The target is the 50S ribosomal protein L7ae from Oscillospiraceae: MNKQIISIISLCKRAGKLIMGFDAVKEAAEKSQISIILTANDISPKSCKEIVRVAQINNVAILSIPVSMDEIFYNVGKRAGILAVSDSGLAKKLIGTLELYDNKEE
The starting binder is an antibody Fv, with each chain numbered sequentially from its first residue: VH: QVQLQESGPGLVKPSQTLSLTCTVSAYSNSRFRNLNWIRQHPGKGLEWIGYIHNFEVTDYNPSLKSRVTISRDTSKNQFSLKLSSVTAADTAVYYCARSKGFGSRNSWGQGTTLTVSS VL: DIQMTQSPSSLSASVGDRVTITCRASQNVRFYLAWYQQKPGKVPKPLIYSADTRRSGVPSRFSGSGSGTDFTLTISSLQPEDVATYFCHQNPNMGLTFGAGTKLELK
Nothing here was tested at the bench; the structures and every effect on binding are a model's predictions.

## Trial 1: heavy R31Y, light N28G, light Y49R

Predicted affinity for the heavy R31Y, light N28G, light Y49R variant goes down, so the starting design remains the reference. In CDR-H1, heavy Arg31 hydrogen-bonds the backbone of target Ser64, packs against Pro66 and forms a salt bridge with Asp102. Its tyrosine replacement keeps Pro66 and reaches target Tyr101, but has no charge to offer Asp102, a likely part of the loss. Light Arg49, in the framework, still packs on Ile95 and gains a salt bridge with Glu99. Light Asn28, in CDR-L1, only grazes Asn59, and glycine gives up even that.

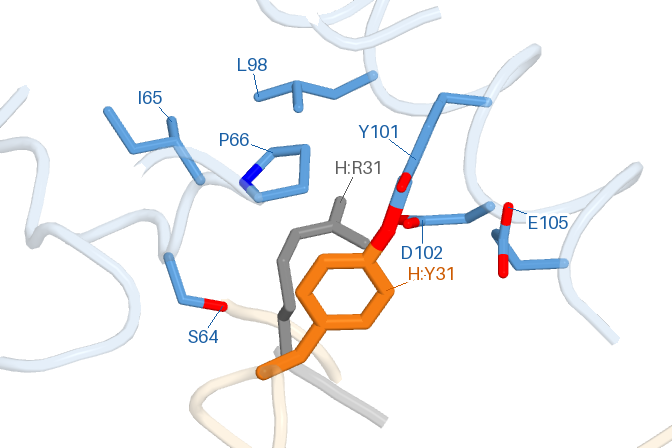
Heavy R31Y beside target Ser64, Pro66, Tyr101 and Asp102, with the old side chain in gray, the new one in orange and the target in blue. Dashes in these pictures mark polar contacts in a single prediction; the text follows the consensus of the predictions, so the two can differ.

## Trial 2: heavy G101S, heavy F102P, light T53R

Upon heavy G101S, heavy F102P and light T53R, the complex with the target is predicted to form less readily, and the reference stands. In CDR-H3, heavy Pro102 keeps the packing of Phe102 on target Ala61 and adds Leu63, while heavy Ser101 makes only slight contacts. In CDR-L2, light Thr53 touches nothing steadily; its arginine replacement lies against target Lys92. Two positive charges side by side probably repel, though the light chain also loses hydrogen bonds to the backbones of Asn59 and Ala61.

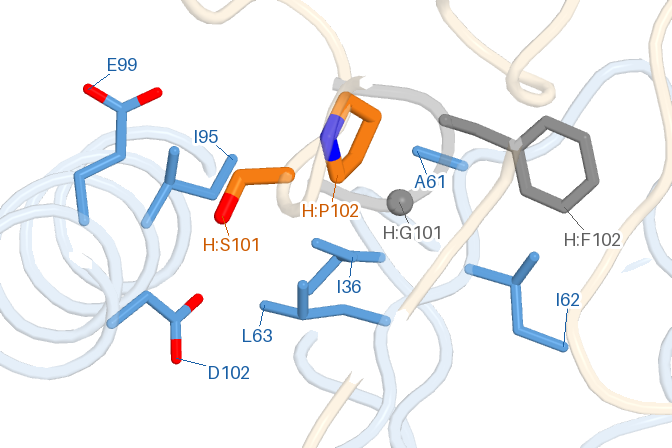
Heavy F102P and G101S near target Ala61, Ile62 and Leu63, with the old binder laid onto the new pose.

## Trial 3: light F31L, light S50G, light R55L

Under light F31L, S50G and R55L, binding to the target is predicted to be far worse; the reference is unchanged. Light Phe31, in CDR-L1, packs across target Ser88, Ala91, Lys92 and Ile95 on one helix. Leucine, smaller and without a ring, keeps only Lys92. In CDR-L2, light Arg55 gives up its salt bridge with Glu99 when it becomes leucine, whereas light Gly50 gains a hydrogen bond from its own backbone to Lys92. Lost ring packing and lost charge pairing both plausibly contribute, and the mutant cannot separate them.

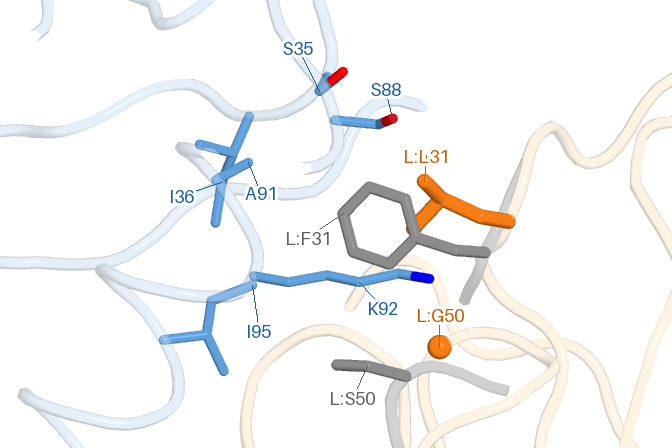
Light F31L and S50G against target Ser88, Ala91, Lys92 and Ile95.

## Trial 4: light V29G, light Y32S, light Y49P

Light V29G, Y32S and Y49P together yield a binder predicted to grip the target far less firmly than the reference, which is kept. Light Tyr32, in CDR-L1, packs on target Val60 and Ala61 and hydrogen-bonds the backbones of Ser35 and Ala61; light Tyr49 packs on Ile95 and Glu99. Light Val29 has no steady contact. The model cannot place the three new residues reliably, so their contacts explain nothing. Removing two aromatic rings from the interface is a reasonable suspicion, no more.

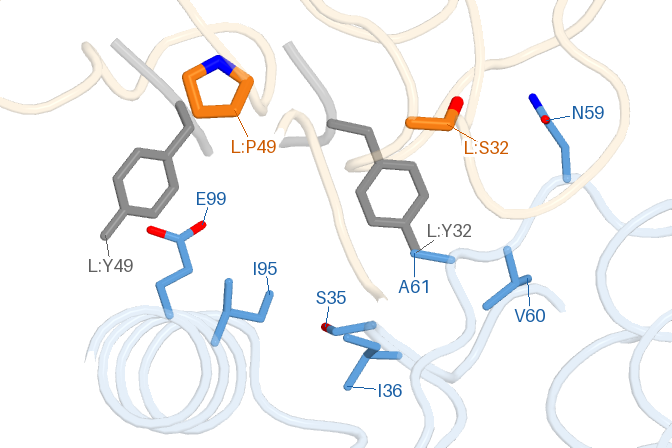
Light Y32S and Y49P near target Ser35, Ala61, Ile95 and Glu99.

## Trial 5: heavy Y27D, light S50Q, light N93Q

The heavy Y27D, light S50Q, light N93Q substitution strongly reduces predicted affinity for the target, leaving the reference in place. Heavy Tyr27, in CDR-H1, makes no steady contact, but aspartate there sits near target Glu106, where like charges should repel. In CDR-L3, light Asn93 packs on Gln56 and hydrogen-bonds Asn59; the longer glutamine only packs on Asn59. Light Gln50 makes slight contacts, much as serine does.

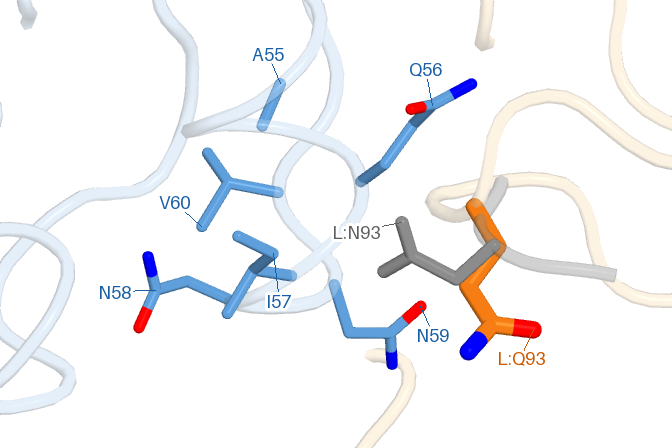
Light N93Q beside target Gln56 and Asn59.

## Trial 6: heavy Y51V, light Y49R, light N93R

Predicted engagement of the target by the heavy Y51V, light Y49R, light N93R variant wanes, and the reference is retained. Heavy Tyr51, in CDR-H2, hydrogen-bonds target Gln56; valine cannot, and touches nothing steadily. Light Arg49 forms a salt bridge with Glu99 but no longer packs on Ile95. Light Arg93 packs on Gln56 and Asn59 without the former hydrogen bond. The lost polar contacts with Gln56 and Asn59 may matter, but the three edits are not separated.

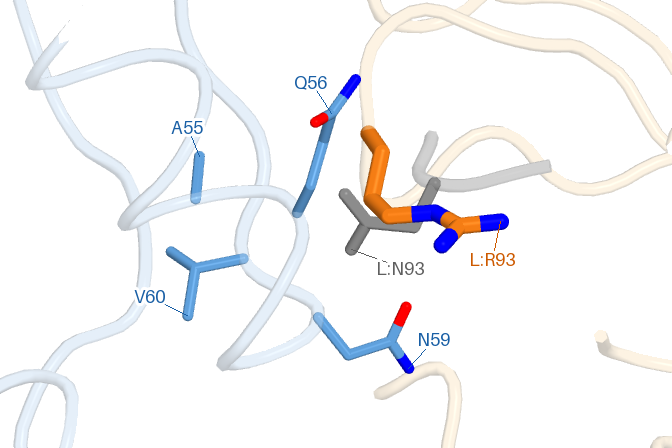
Light N93R beside target Gln56 and Asn59, with the old binder laid onto the new pose.

## Trial 7: heavy R98K, heavy K100R, light N93T

Predicted affinity for the heavy R98K, heavy K100R, light N93T variant stays about the same, and the edits are not carried forward. Both heavy replacements, in CDR-H3, preserve positive charge: Lys98 keeps the salt bridge with target Glu106, and Arg100 keeps the one with Asp102 while adding contacts to Ser64 and Leu98. Heavy Arg31 loses its own bridge to Asp102. Light Thr93 still packs on Gln56 but exchanges its bond to Asn59 for one to the backbone of Ala55. Conserved charge probably accounts for much of the tolerance.

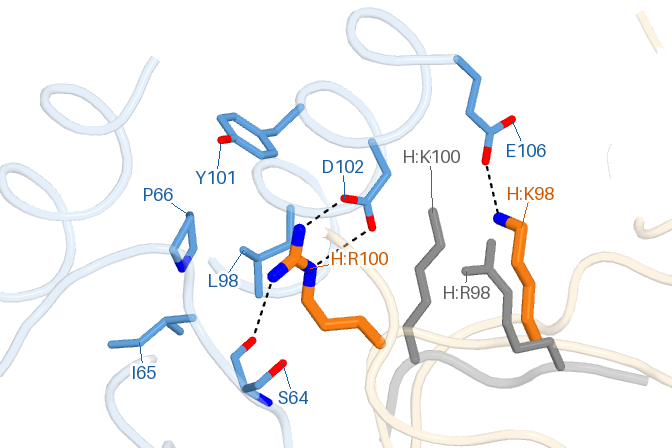
Heavy K100R and R98K facing target Ser64, Leu98, Asp102 and Glu106.

## Trial 8: heavy F102P, light P92L, light M94L

Upon heavy F102P, light P92L and light M94L, the complex with the target is predicted to form more readily; all three edits are carried forward in the new reference. Heavy Pro102 packs on target Leu63 instead of Ala61. In CDR-L3, light Leu92 keeps the packing on Asn59, and its backbone pairs with that of Ala61. Light Met94 makes no steady contact, whereas leucine packs on Ile62. Added nonpolar contact with Ile62 and Leu63 may help. Heavy F102P also appears in the weaker mutant of trial 2, so it cannot be credited alone.

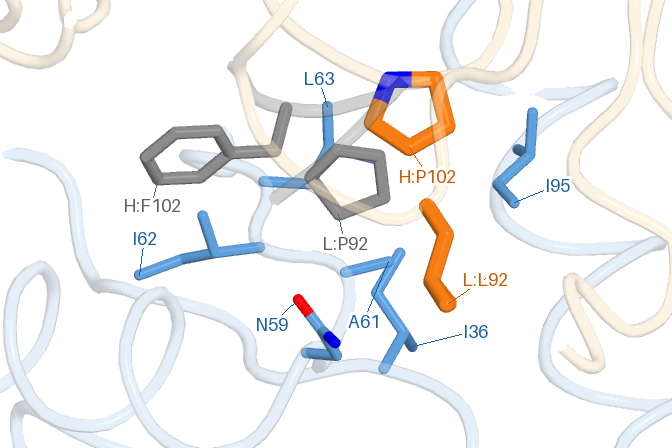
Heavy F102P and light P92L near target Asn59, Ala61, Ile62 and Leu63, with the old binder laid onto the new pose.

## Trial 9: heavy R31F, heavy D59I, light R55Y

Under heavy R31F, heavy D59I and light R55Y, binding to the target is predicted to be worse, and the reference from trial 8 stands. Heavy Phe31 packs on target Pro66 but loses the salt bridge with Asp102 and the hydrogen bond to the backbone of Ser64. Light Tyr55 packs on Glu99 where arginine pairs with its charge. Heavy Ile59, in CDR-H2, gains packing on Val52 and Gln56. The likely cost is the loss of two positive charges facing acidic residues.

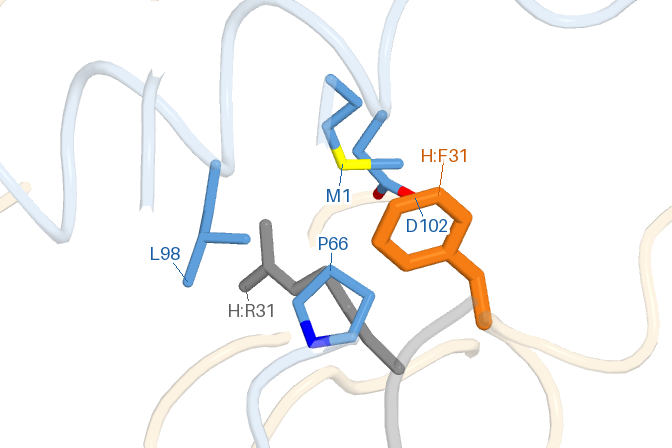
Heavy R31F near target Pro66, Leu98 and Asp102, with the old binder laid onto the new pose.

## Trial 10: heavy R105S, light Y32N, light L94V

Heavy R105S, light Y32N and light L94V yield a binder predicted to grip the target far less firmly than the reference, which does not change. In CDR-H3, heavy Arg105 forms a salt bridge with target Glu99; serine only brushes it. Light Tyr32 packs on Ala61 and Ile95 and hydrogen-bonds Ser35, while asparagine barely meets Ala61. Light Val94 packs on Val52 rather than Ile62. The loss of a charge pair and a ring fits the result, but the whole pose shifts, so no single contact explains it.

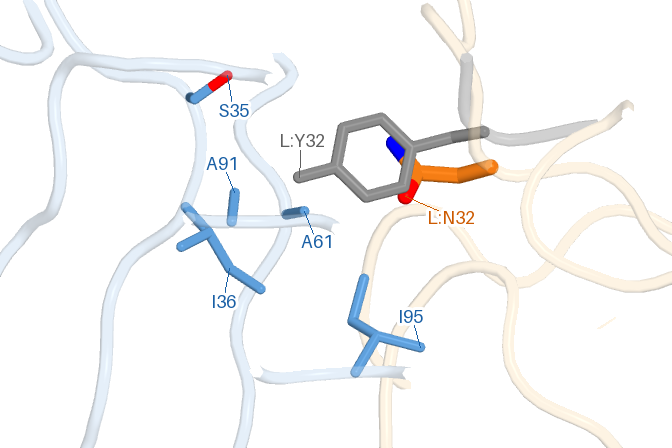
Light Y32N near target Ser35, Ala61 and Ile95.

## Trial 11: heavy F32N, light Y32I, light D52Y

The heavy F32N, light Y32I, light D52Y substitution strongly reduces predicted affinity for the target, so the reference is kept. Heavy Phe32, in CDR-H1, packs on target Leu63 and Ser64; polar asparagine makes no steady contact. Light Ile32 is nonpolar but has no ring, and only grazes Ala61 and Ile95. Light Asp52, in CDR-L2, exchanges its salt bridge with Lys92 for tyrosine's packing. Lost aromatic packing in both chains is a probable contributor.

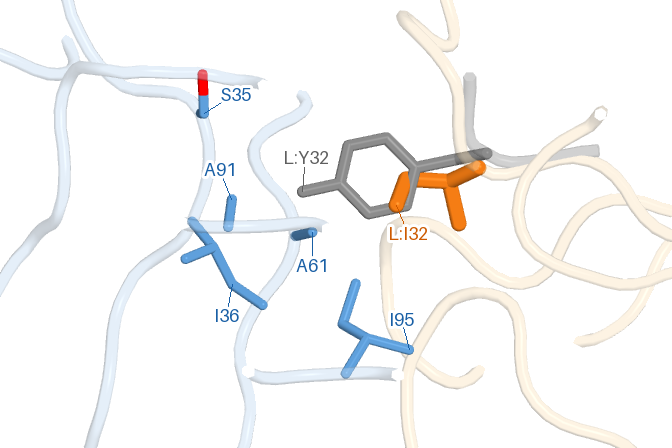
Light Y32I near target Ser35, Ala61 and Ile95.

## Trial 12: heavy S30I, heavy S107Y, light Y49S

Predicted engagement of the target by the heavy S30I, heavy S107Y, light Y49S variant wanes sharply, and the reference holds. Light Tyr49 packs on target Ile95, Gly96 and Glu99; serine, too small to fill that space, makes no steady contact, which probably hurts. Heavy Ser30 and Ser107 make only slight contacts, and their bulkier replacements gain nothing firm. Elsewhere, heavy Arg105 and Lys100 lose their salt bridges with Glu99 and Asp102.

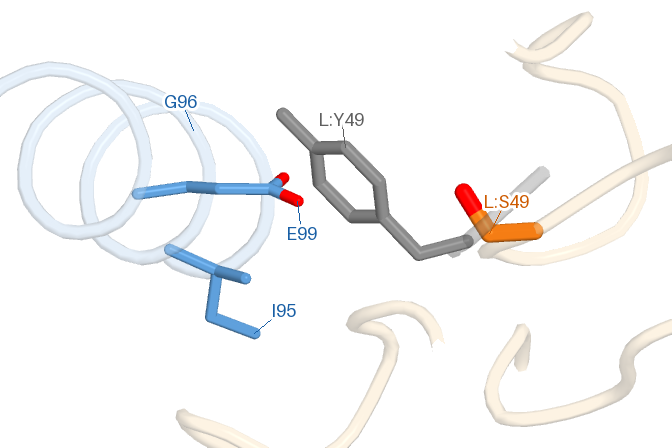
Light Y49S beside target Ile95, Gly96 and Glu99.

## Trial 13: heavy R105N, light F31R, light N91Q

Predicted affinity for the heavy R105N, light F31R, light N91Q variant goes down by a large margin; none of its edits is carried forward. Light Arg31 abandons the packing of phenylalanine on the target helix and places a positive charge near Lys92, a likely source of repulsion. Heavy Asn105 still hydrogen-bonds Glu99 but cannot form a salt bridge. Light Asn91, in CDR-L3, only grazes Ala61, and glutamine has no steady contact.

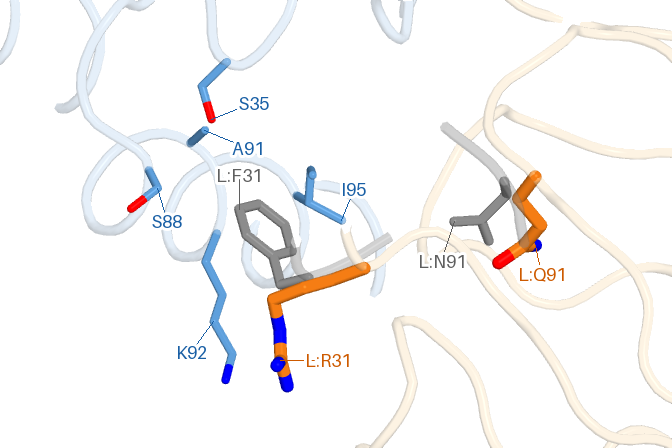
Light F31R and N91Q near target Ser88, Ala91, Lys92 and Ile95.

## Trial 14: heavy V57D, heavy R105N, light S50M

Upon heavy V57D, heavy R105N and light S50M, the complex with the target is predicted to form far less readily, and the reference remains. Heavy Val57, in CDR-H2, packs on target Lys49, Val52 and Arg53. Aspartate gains a salt bridge with Lys49 but loses the other two. Heavy Asn105 again has a hydrogen bond to Glu99 in place of the salt bridge, and light Met50 adds packing on Ile95. Putting a charge beside nonpolar Val52 may cost more than the new bridge returns, though the contacts alone do not settle it.

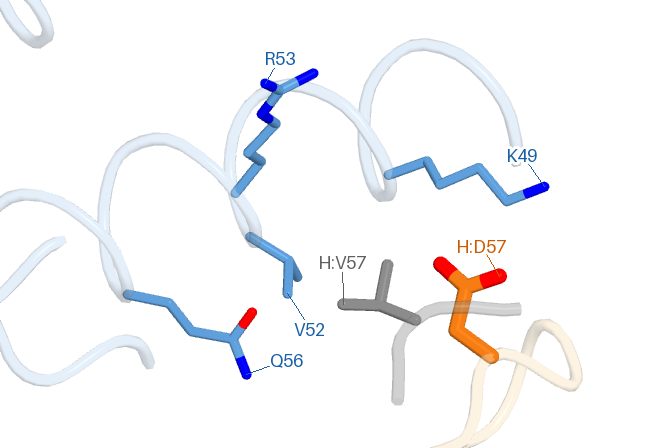
Heavy V57D beside target Lys49, Val52 and Arg53.

## Trial 15: heavy H53F, light Y32H, light Y49G

Under heavy H53F, light Y32H and light Y49G, binding to the target is predicted to be far worse, so the reference stays. Heavy Phe53, in CDR-H2, packs more widely than histidine, on target Cys48, Val52 and Ser64. Light His32 keeps Ala61 but loses Ile95 and the hydrogen bonds to Ser35, and light Gly49 has no side chain to pack on Ile95, Gly96 or Glu99. That missing bulk probably matters, although a shifted pose blurs the comparison.

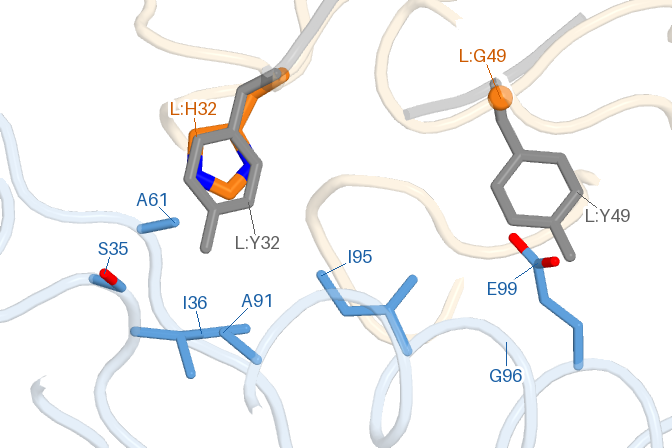
Light Y32H and Y49G near target Ser35, Ala61, Ile95 and Glu99.

## Trial 16: heavy F32L, heavy G101S, light R30N

Heavy F32L, heavy G101S and light R30N yield a binder predicted to grip the target far less firmly than the reference, which is retained. Heavy Leu32 is nonpolar, yet it loses phenylalanine's packing on target Leu63 and Ser64; its smaller, ringless side chain is a plausible reason. Heavy Ser101 makes only slight contacts. Light Asn30, in CDR-L1, hydrogen-bonds Ser35 instead of the backbone of Ile34.

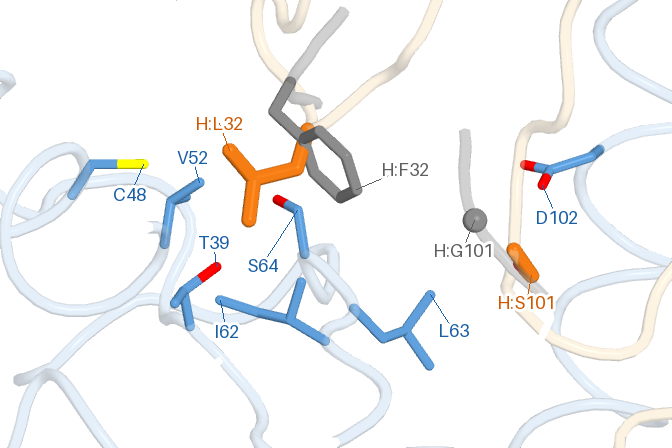
Heavy F32L and G101S near target Ile62, Leu63, Ser64 and Asp102.

## Trial 17: heavy E56D, light R30D, light Y32F

The heavy E56D, light R30D, light Y32F substitution enhances predicted affinity for the target, and all three edits enter the reference. Light Phe32 loses the hydrogen bonds to target Ser35 and the packing on Ile95 but stays against Ala61, which suggests that the ring can serve without its hydroxyl. Light Asp30 hydrogen-bonds Ser88 rather than the backbone of Ile34. Heavy Asp56, in CDR-H2, is shorter than glutamate and no longer packs on Lys49, while neighboring heavy Phe55 packs on Pro45 and Cys48. Which edit brings the gain is unresolved.

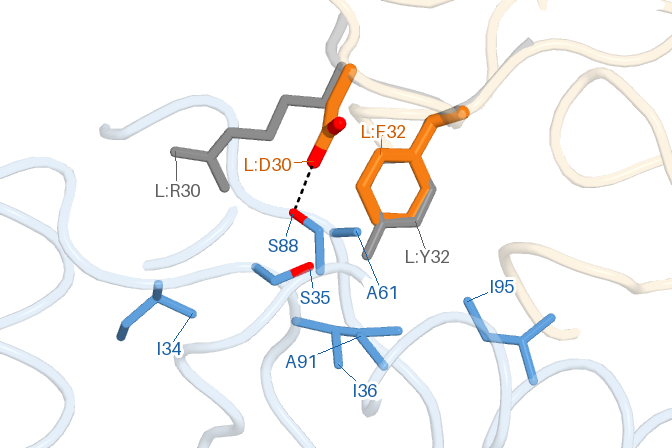
Light Y32F and R30D near target Ser35, Ala61, Ser88 and Ile95.

The mutant of trial 17 is the best design overall, predicted to bind better than the start. It carries heavy E56D and F102P with light R30D, Y32F, P92L and M94L: VH: QVQLQESGPGLVKPSQTLSLTCTVSAYSNSRFRNLNWIRQHPGKGLEWIGYIHNFDVTDYNPSLKSRVTISRDTSKNQFSLKLSSVTAADTAVYYCARSKGPGSRNSWGQGTTLTVSS VL: DIQMTQSPSSLSASVGDRVTITCRASQNVDFFLAWYQQKPGKVPKPLIYSADTRRSGVPSRFSGSGSGTDFTLTISSLQPEDVATYFCHQNLNLGLTFGAGTKLELK

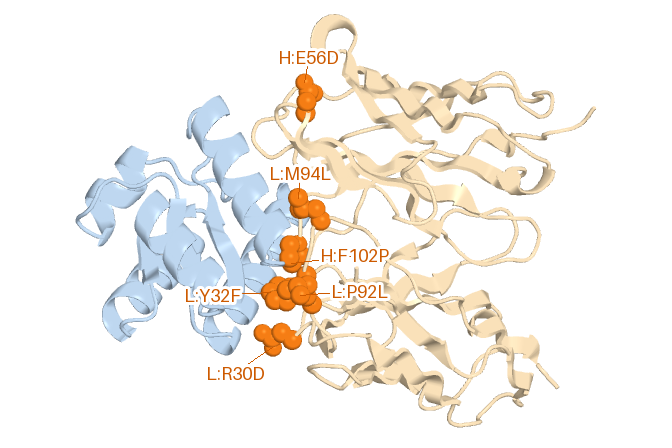
The whole final complex, with the target in pale blue, the binder in pale orange and the side chains that differ from the start as orange spheres.

## What this target wants from a binder

The predictions favor positive charge facing the target's acidic residues: heavy Arg31 and Lys100 at Asp102, heavy Arg98 at Glu106, and heavy Arg105 and light Arg55 at Glu99. Lysine and arginine appear interchangeable at heavy 98 and 100, whereas uncharged replacements at heavy 31, heavy 105 and light 55 occur only in weaker mutants. Near target Lys92 the preference reverses: light Asp52 suits it, and added arginines nearby are best avoided.

Aromatic side chains are favored at light 31, 32 and 49 and at heavy 32. At light 32, phenylalanine appears in the best design, while serine, asparagine, isoleucine and histidine all accompany large losses. Nonpolar residues suit heavy 57, against Val52, and light 92 and 94, near Asn59, Ala61 and Ile62. Heavy Pro102 is compatible with the best design but has a mixed record.

Light 50 is best left as serine, and light 93 as asparagine, with threonine apparently tolerated. Because every mutant combines three edits, these are preferences to test singly, not proven effects of individual residues.